# Side-chain replacements in a nanobody designed against an archaeal HTH arsR-type protein

The target was an archaeal HTH arsR-type domain-containing protein.

Target sequence: MEEETNLVKFFGDNPFVRILDSLIDNIGEDYSKKEIQELAGISKASLFSHWAKLEGLNLVKVTRVFGKTKLFTLNTKSQLIKDILKFEARMIEETIPKETISVKA

Starting nanobody, numbered sequentially like the target: QVQLVESGGGLVQAGGSLRLSCAASGSISSKDTMGWYRQAPGKQRELVAAIYPFDFILYADSVKGRFTISRDNAKNTVYLQMNSLKPGDTAVYYCNLVRRKSGYESNYWGQGTQVTVSS

Here is the predicted structure of the unmutated complex.
């Protein structure tokens, strides 16, 4: 069975976290809003309700424009994104099985 | 199935340098994140550096400016150049590969290589 990401485990399974996870899963790639909606598995209404926060916190940035369609990527220059990734790495530390790193004492 | 093999650890004087290597084999994707964690005695394993697709790199604050992570995609190998080593860098260094898919993730770990920094 696949294991939920550390962000979902810690913050819960909600549209905002699903958007972040989808962008982290595909770091370095750019997508339209519709593609991000599909990747995150959320409704169009949910995407719209969270998009202003994503932009306002500088979590996403525009990479390319095709006519009226903008493509977006995770903004890895954002300190908040760097801190989120460091937090996820800290969660990886906490989820390491005891047998792999355990001390018998 | 992913196999990770670290090499390059050893004993070094403070201020010295070491270069760690991690060769990945098996089912490798260009979308995998690779990185280095370390674990000192009595401490939890902690991130040192991670390299994401398209060479986005994240460093722990304690090593920024001293350590450099790099990747050779042709060899599926990730490197950690460690300069200006301090006794506090003494730890077992583990190679890590993270595979993510639709809100799920898998972690793969090497066996670790010991780095000891003498004062």
């Amino acid at each position: 069975m696949e294991e939920e990401t550390n962000l979902v485990k810690f913050f819960g399974d909600n549209p905002f976290v699903r958007i972040l996870d989808s962008l982290i899963d595909n770091i370095g790639e750019d997508y339209s809003k519709k593609e991000i909606q599909e990747l995150a598995g959320i409704s169009k209404a949910s995407l719209f309700s969270h998009w202003a926060k994503l932009e306002g916190l500088n979590l996403v940035k525009v990479t390319r424009v095709f006519g009226k369609t903008k493509l977006f990527t995770l903004n890895t220059k954002s300190q908040l994104i760097k801190d989120i990734l460091k937090f996820e790495a800290r969660m990886i530390e906490e989820t390491i099985p005891k047998e792999t790193i355990s001390v018998k004492a | 199935q992913v196999q990770l093999v670290e090499s390059g650890g050893g004993l070094v004087q403070a201020g010295g340098s070491l270069r760690l290597s991690c060769a990945a084999s098996g089912s490798i994707s260009s979308k995998d994140t690779m990185g280095w964690y370390r674990q000192a005695p009595g401490k939890q394993r902690e991130l040192v550096a991670a390299i994401y697709p398209f060479d986005f790199i994240l460093y722990a604050d304690s090593v920024k400016g001293r350590f450099t992570i790099s990747r050779d995609n042709a060899k599926n190998t990730v490197y950690l150049q460690m300069n200006s080593l301090k006794p506090g860098d003494t730890a077992v260094y583990y190679c890590n590969l993270v595979r993510r898919k639709s809100g799920y993730e898998s972690n793969y770990w090497g066996q670790g290589t010991q780095v000891t920094v003498s004062s």

All structures and effects reported here came from computational prediction, and none was measured.

## 1. F56W+E105D

Binder F56, in CDR2, packed against target I27, T76 and L85. Binder E105, in CDR3, paired its backbone with target E3, touched T5, hydrogen-bonded to N6 and lay near the like-charged E88. The candidate was predicted to greatly underperform the starting design, which remained the running best. No reliable pose emerged, and the effects of the bulkier ring and the shorter acid could not be separated.

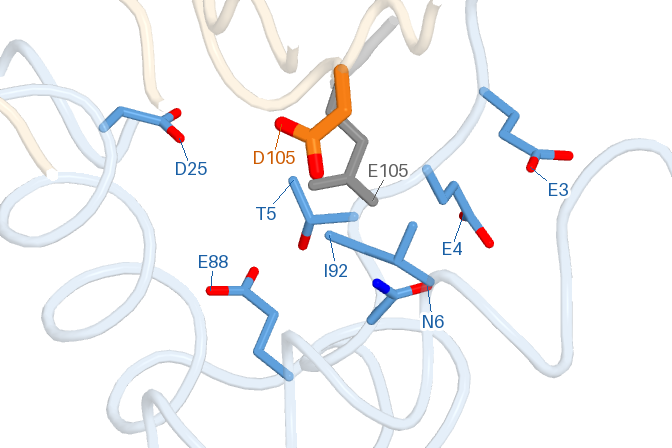
E105D near target E3, T5, N6 and E88, with the old side chain gray, the new one orange and target residues blue. Here and below, any dashes link polar atoms that lie close in one sampled model; only those that persist from model to model count as bonds in the text.

## 2. E105T

This replacement changed only the binder glutamate beside target E88. The prediction was an improvement, and E105T became the running best. Threonine kept the backbone bond to target E3 and the packing on T5 but lost the bond to N6, while binder Y37 gained a hydrogen bond to the backbone of target A89. Relief of charge repulsion probably outweighed the lost bond.

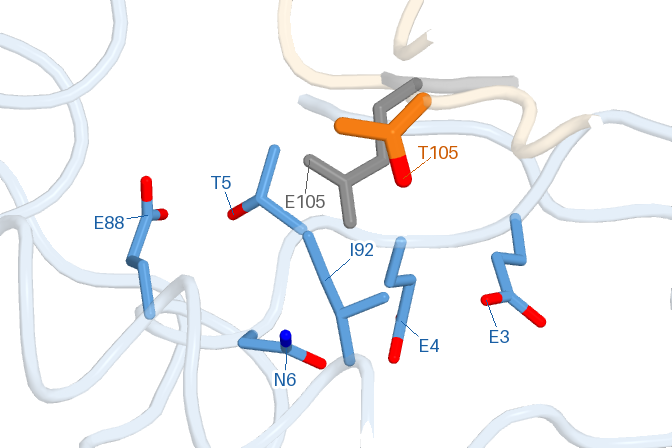
E105T beside target E3, T5, N6 and E88.

## 3. F56R

Binder F56 rested on the largely nonpolar patch of target I27, T76 and L85. With arginine there, predicted binding fell sharply. The complex could not be placed with confidence, plausibly because a flexible, charged side chain was a poor substitute for a ring on this surface.

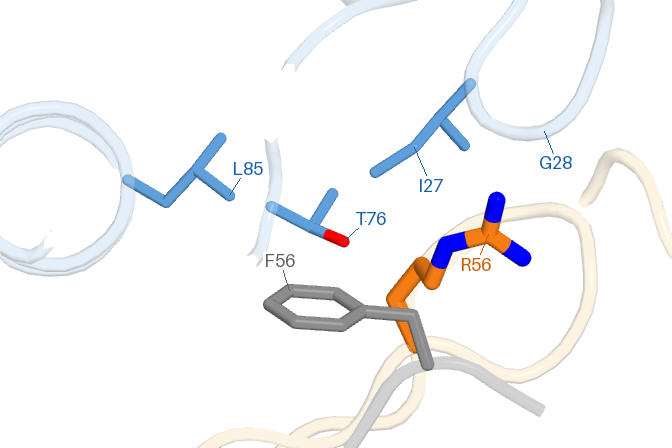
F56R laid onto the earlier design's pose, with target I27, T76 and L85.

## 4. F54L+S106T

In CDR2, binder F54 lay across target I27, G28 and E29, while S106 in CDR3 grazed target M1 and E2. The modelled binder underperformed the running best. L54 reached only G28, T106 remained marginal, and binder Y37 lost its bond to target A89. Reduced coverage of the target loop was a likely cause, although neither replacement was isolated here.

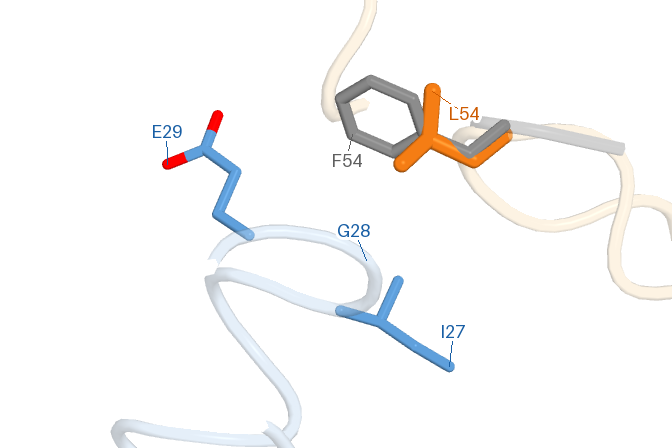
F54L against target I27, G28 and E29.

## 5. G103D

Binder G103, in CDR3, formed a backbone-to-backbone hydrogen bond with target T5. Its replacement gave a large predicted regression, with no dependable pose. Aspartate may have restricted a backbone shape available to glycine, or been repelled by nearby target acids such as D21 and D25.

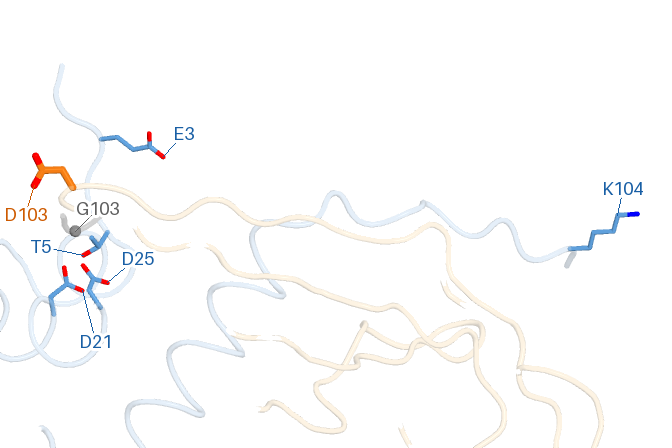
G103D near target E3, T5, D21 and D25.

## 6. Y52P

Binder Y52, in CDR2, contacted target I27 and L85. Expected binding went down with proline, which made no steady contact with the target. Binder F54 moved from target G28 and E29 to T76, and binder F56 lost target I27 and gained K82. The tyrosine therefore appeared both to cover nonpolar surface and to help position the neighboring rings.

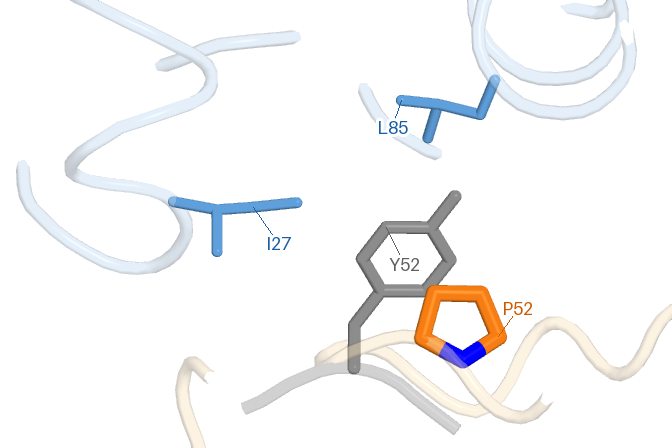
Y52P beside target I27 and L85.

## 7. Y52R+S106N

These replacements removed the binder ring on target I27 and L85 and the serine at the fringe of target M1 and E2. The candidate was predicted to perform far below the running best and yielded no trustworthy pose. A charge on the nonpolar patch was a plausible cause, but S106N could also have contributed.

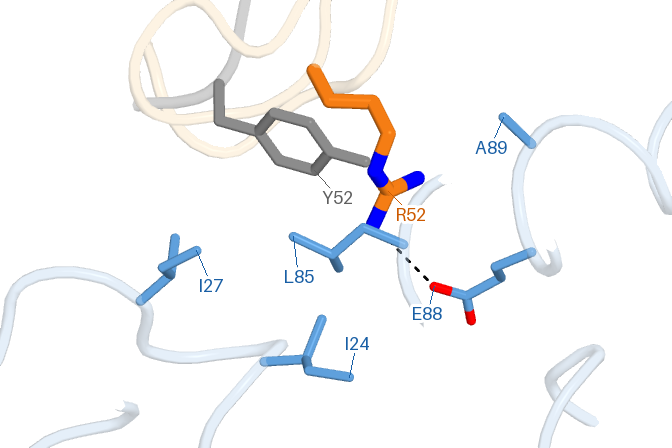
Y52R among target I24, I27, L85, E88 and A89.

## 8. L58E+N107D

Binder L58, in CDR2, packed on target helix residues L85 and K86, and N107, in CDR3, touched target I92. The computed result was a regression. In a shifted pose, E58 formed a salt bridge with target R90 but left L85, while D107 stayed on I92. Binder framework residues Y37 and L47 lost contacts with target A89. The new ion pair apparently did not compensate for these losses.

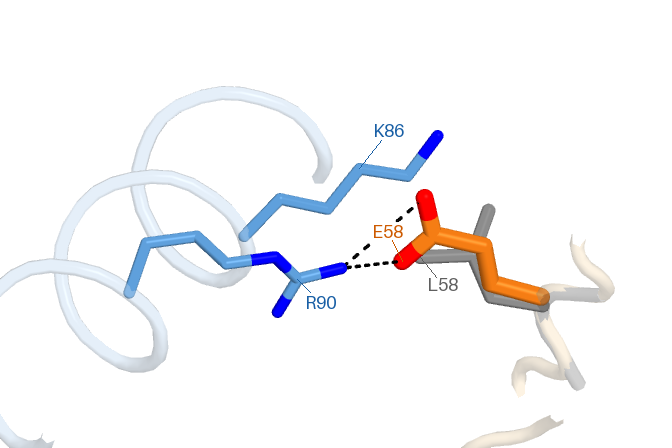
L58E with target K86 and R90, the old binder laid onto the new pose.

## 9. F54L+Y104I

Binder F54 covered target I27, G28 and E29, and Y104, in CDR3, lay along target E3 and E4. Predicted binding declined. L54 retained only G28 and I104 only E3, and the hydrogen bonds from binder Y37 to target A89 and binder S102 to target D25 disappeared. Both branched side chains seemed to cover less surface than the rings, but their shares of the loss were unresolved.

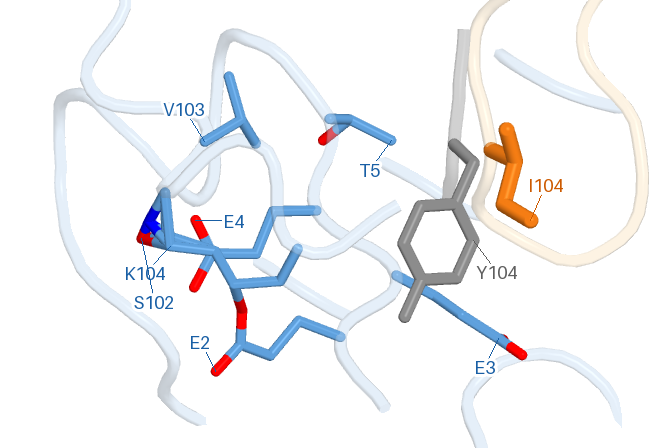
Y104I alongside target E2, E3, E4 and T5.

## 10. T105Q

Binder T105 bonded to target E3 through the backbone and packed on T5. With glutamine, the binder was predicted to outperform the running best by a wide margin, and the replacement was carried forward. Q105 kept both contacts. Elsewhere, binder Y37 and W109 gained packing on target M91, while binder L47, F54 and W109 lost contacts with target E93, I27 and I92, respectively. Glutamine offered the original glutamate's length without its charge, but the local contacts did not explain its advantage over threonine; the framework rearrangement may have.

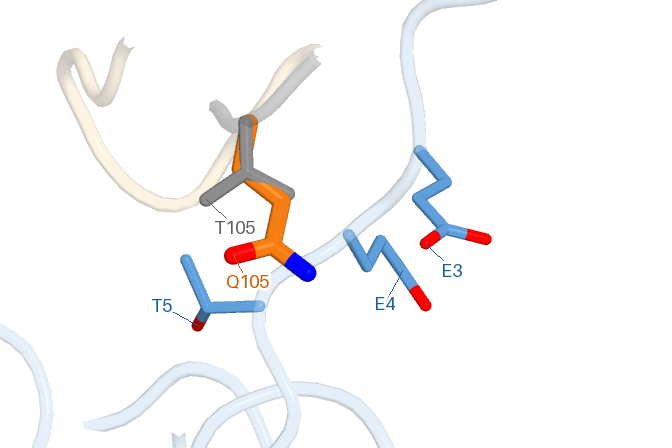
T105Q next to target E3, E4 and T5.

## 11. Y104L+N107Q

Binder Y104 spanned target E2, E3 and E4, whereas N107 only brushed target M1 and E3. The prediction was a step down from the running best. L104 no longer reached E4, Q107 settled on target I92, and binder Y37 and W109 both left target M91. These losses may have outweighed a new hydrogen bond from binder Q105 to target N6.

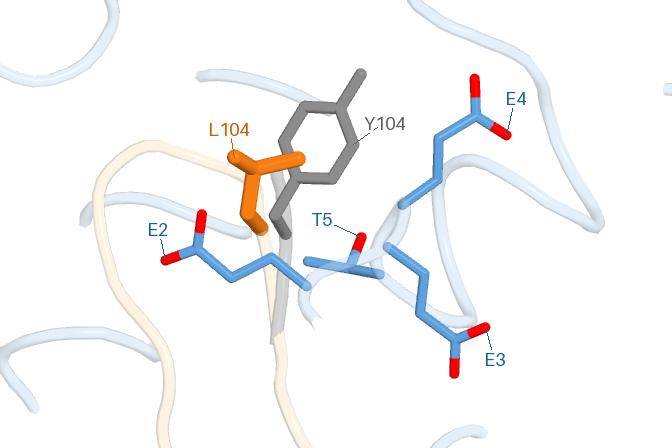
Y104L alongside target E2, E3, E4 and T5.

## 12. N107Q

Here only the binder asparagine, loosely adjacent to target M1 and E3, was lengthened. Modelled binding dropped steeply. Q107 hydrogen-bonded to target E3 and packed on I92, yet binder Y37 and W109 moved from target M91 to I92, and Y37 also lost its packing on A89. The longer amide thus seemed to favor a poorer framework arrangement. The contacts did not show why the loss was milder alongside Y104L.

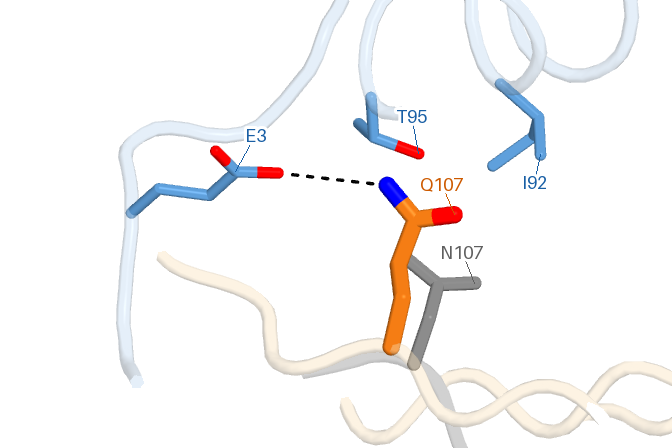
N107Q with target E3, I92 and T95.

## 13. Y104R+Q105R

Binder Y104 and Q105 together lined the target's N-terminal segment from E2 to T5. The candidate was predicted to fall far short of the running best. The pose shifted, and R104 touched only E2. R105 formed salt bridges with target D21, D25 and E88, but binder R100 lost its own to D21 and D25, and binder Y37 left target M91. The added arginine probably competed for acids that were already paired, although Y104R may have shared the responsibility.

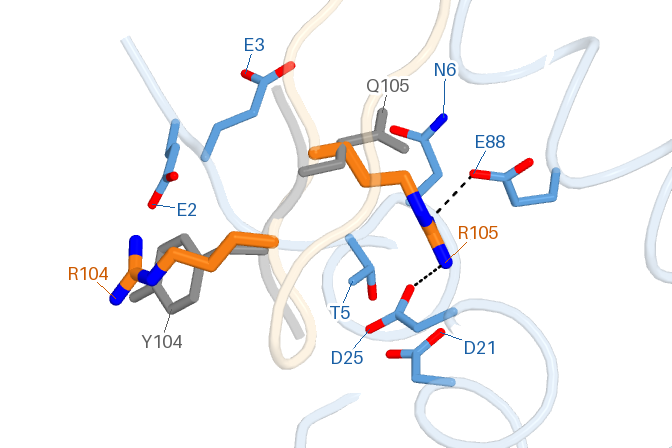
Q105R and Y104R with target E2, E3, T5, D21, D25 and E88.

## 14. K101G

Binder K101, in CDR3, made only glancing contact with target D25. Removing its side chain gave a predicted regression. G101 was similarly peripheral, but binder Y37 lost packing on target A89 and M91, and binder W109 exchanged target M91 for I92. The effect was probably indirect, perhaps arising from altered loop conformation.

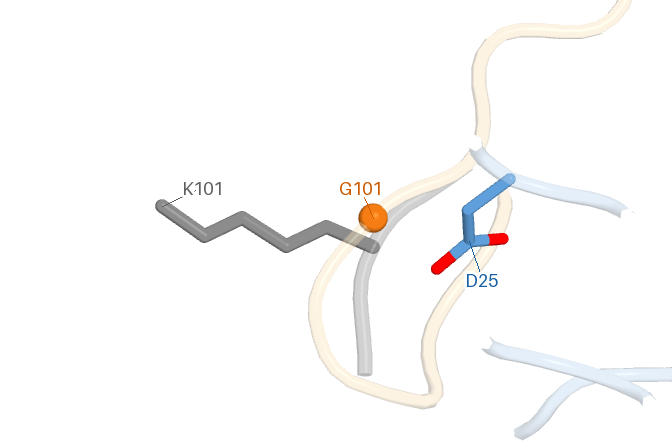
K101G near target D25.

## 15. F54L

In the running best, binder F54 lay on target G28 and E29. With leucine as the sole change, expected binding fell substantially. L54 kept only G28, the pose shifted, and binder Y37 and W109 again lost target M91. Together with candidates 4 and 9, this suggested that the flat ring helped hold the whole binder in position.

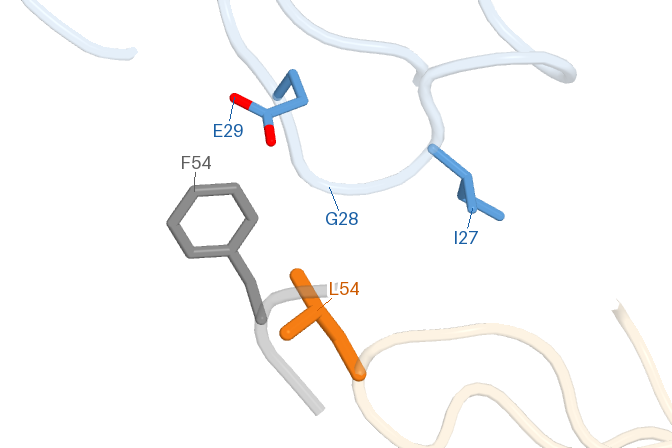
F54L beside target I27, G28 and E29.

## 16. K101G+S106T

Both binder residues lay at the interface margin, K101 near target D25 and S106 near target M1 and E2. The modelled binder outperformed the running best, and both replacements were kept. G101 remained peripheral, T106 packed on target M1, and the framework contacts with target M91 survived. Because K101G alone had been unfavorable, threonine evidently helped in this background, possibly by steadying CDR3 through its extra methyl group. S106T was never assessed alone.

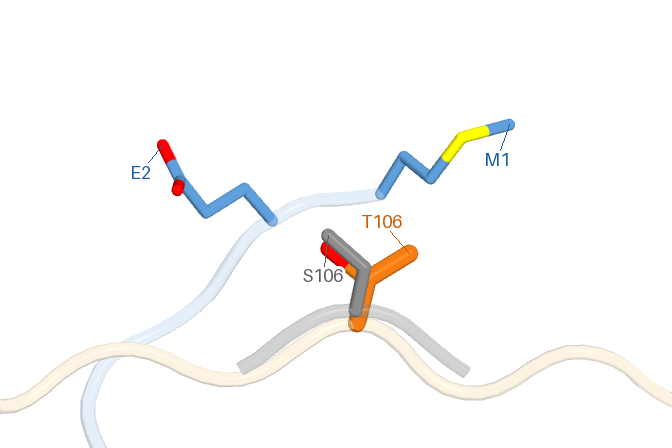
S106T next to target M1 and E2.

## Best design and target preferences

Candidate 16 was the best overall. It differed from the start by K101G+E105Q+S106T and was predicted to bind far better, with a confidently modelled interface.

Final sequence: QVQLVESGGGLVQAGGSLRLSCAASGSISSKDTMGWYRQAPGKQRELVAAIYPFDFILYADSVKGRFTISRDNAKNTVYLQMNSLKPGDTAVYYCNLVRRGSGYQTNYWGQGTQVTVSS

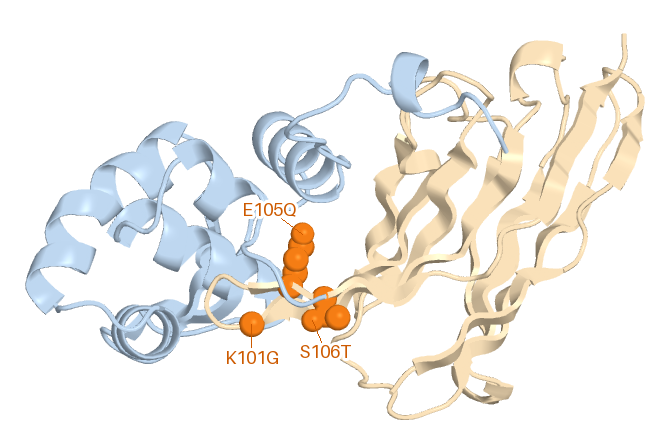
The final complex, with the target pale blue, the binder pale orange and the side chains that differ from the start as orange spheres.

The predictions favored nonpolar CDR2 side chains: Y52 and F56 on target I27 and L85, F54 over target G28 and E29, and L58 against the helix bearing K82, L85 and K86. Candidates that shrank these rings or introduced charge at these positions all fared worse.

In CDR3, they favored backbone pairing of G103 and Q105 with target T5 and E3, an aromatic Y104 along target E2 to E4, and an uncharged side chain at 105, best of all glutamine. Binder R100 already engaged target D21, D25 and E88, and the candidate adding arginines nearby fared poorly. Glycine at binder position 101 was favored only together with T106.

Finally, the strongest predicted designs packed framework Y37 and W109 on target M91, with the short N107 left in place. The changes to avoid were those that disturbed this arrangement, even when they added a hydrogen bond or salt bridge.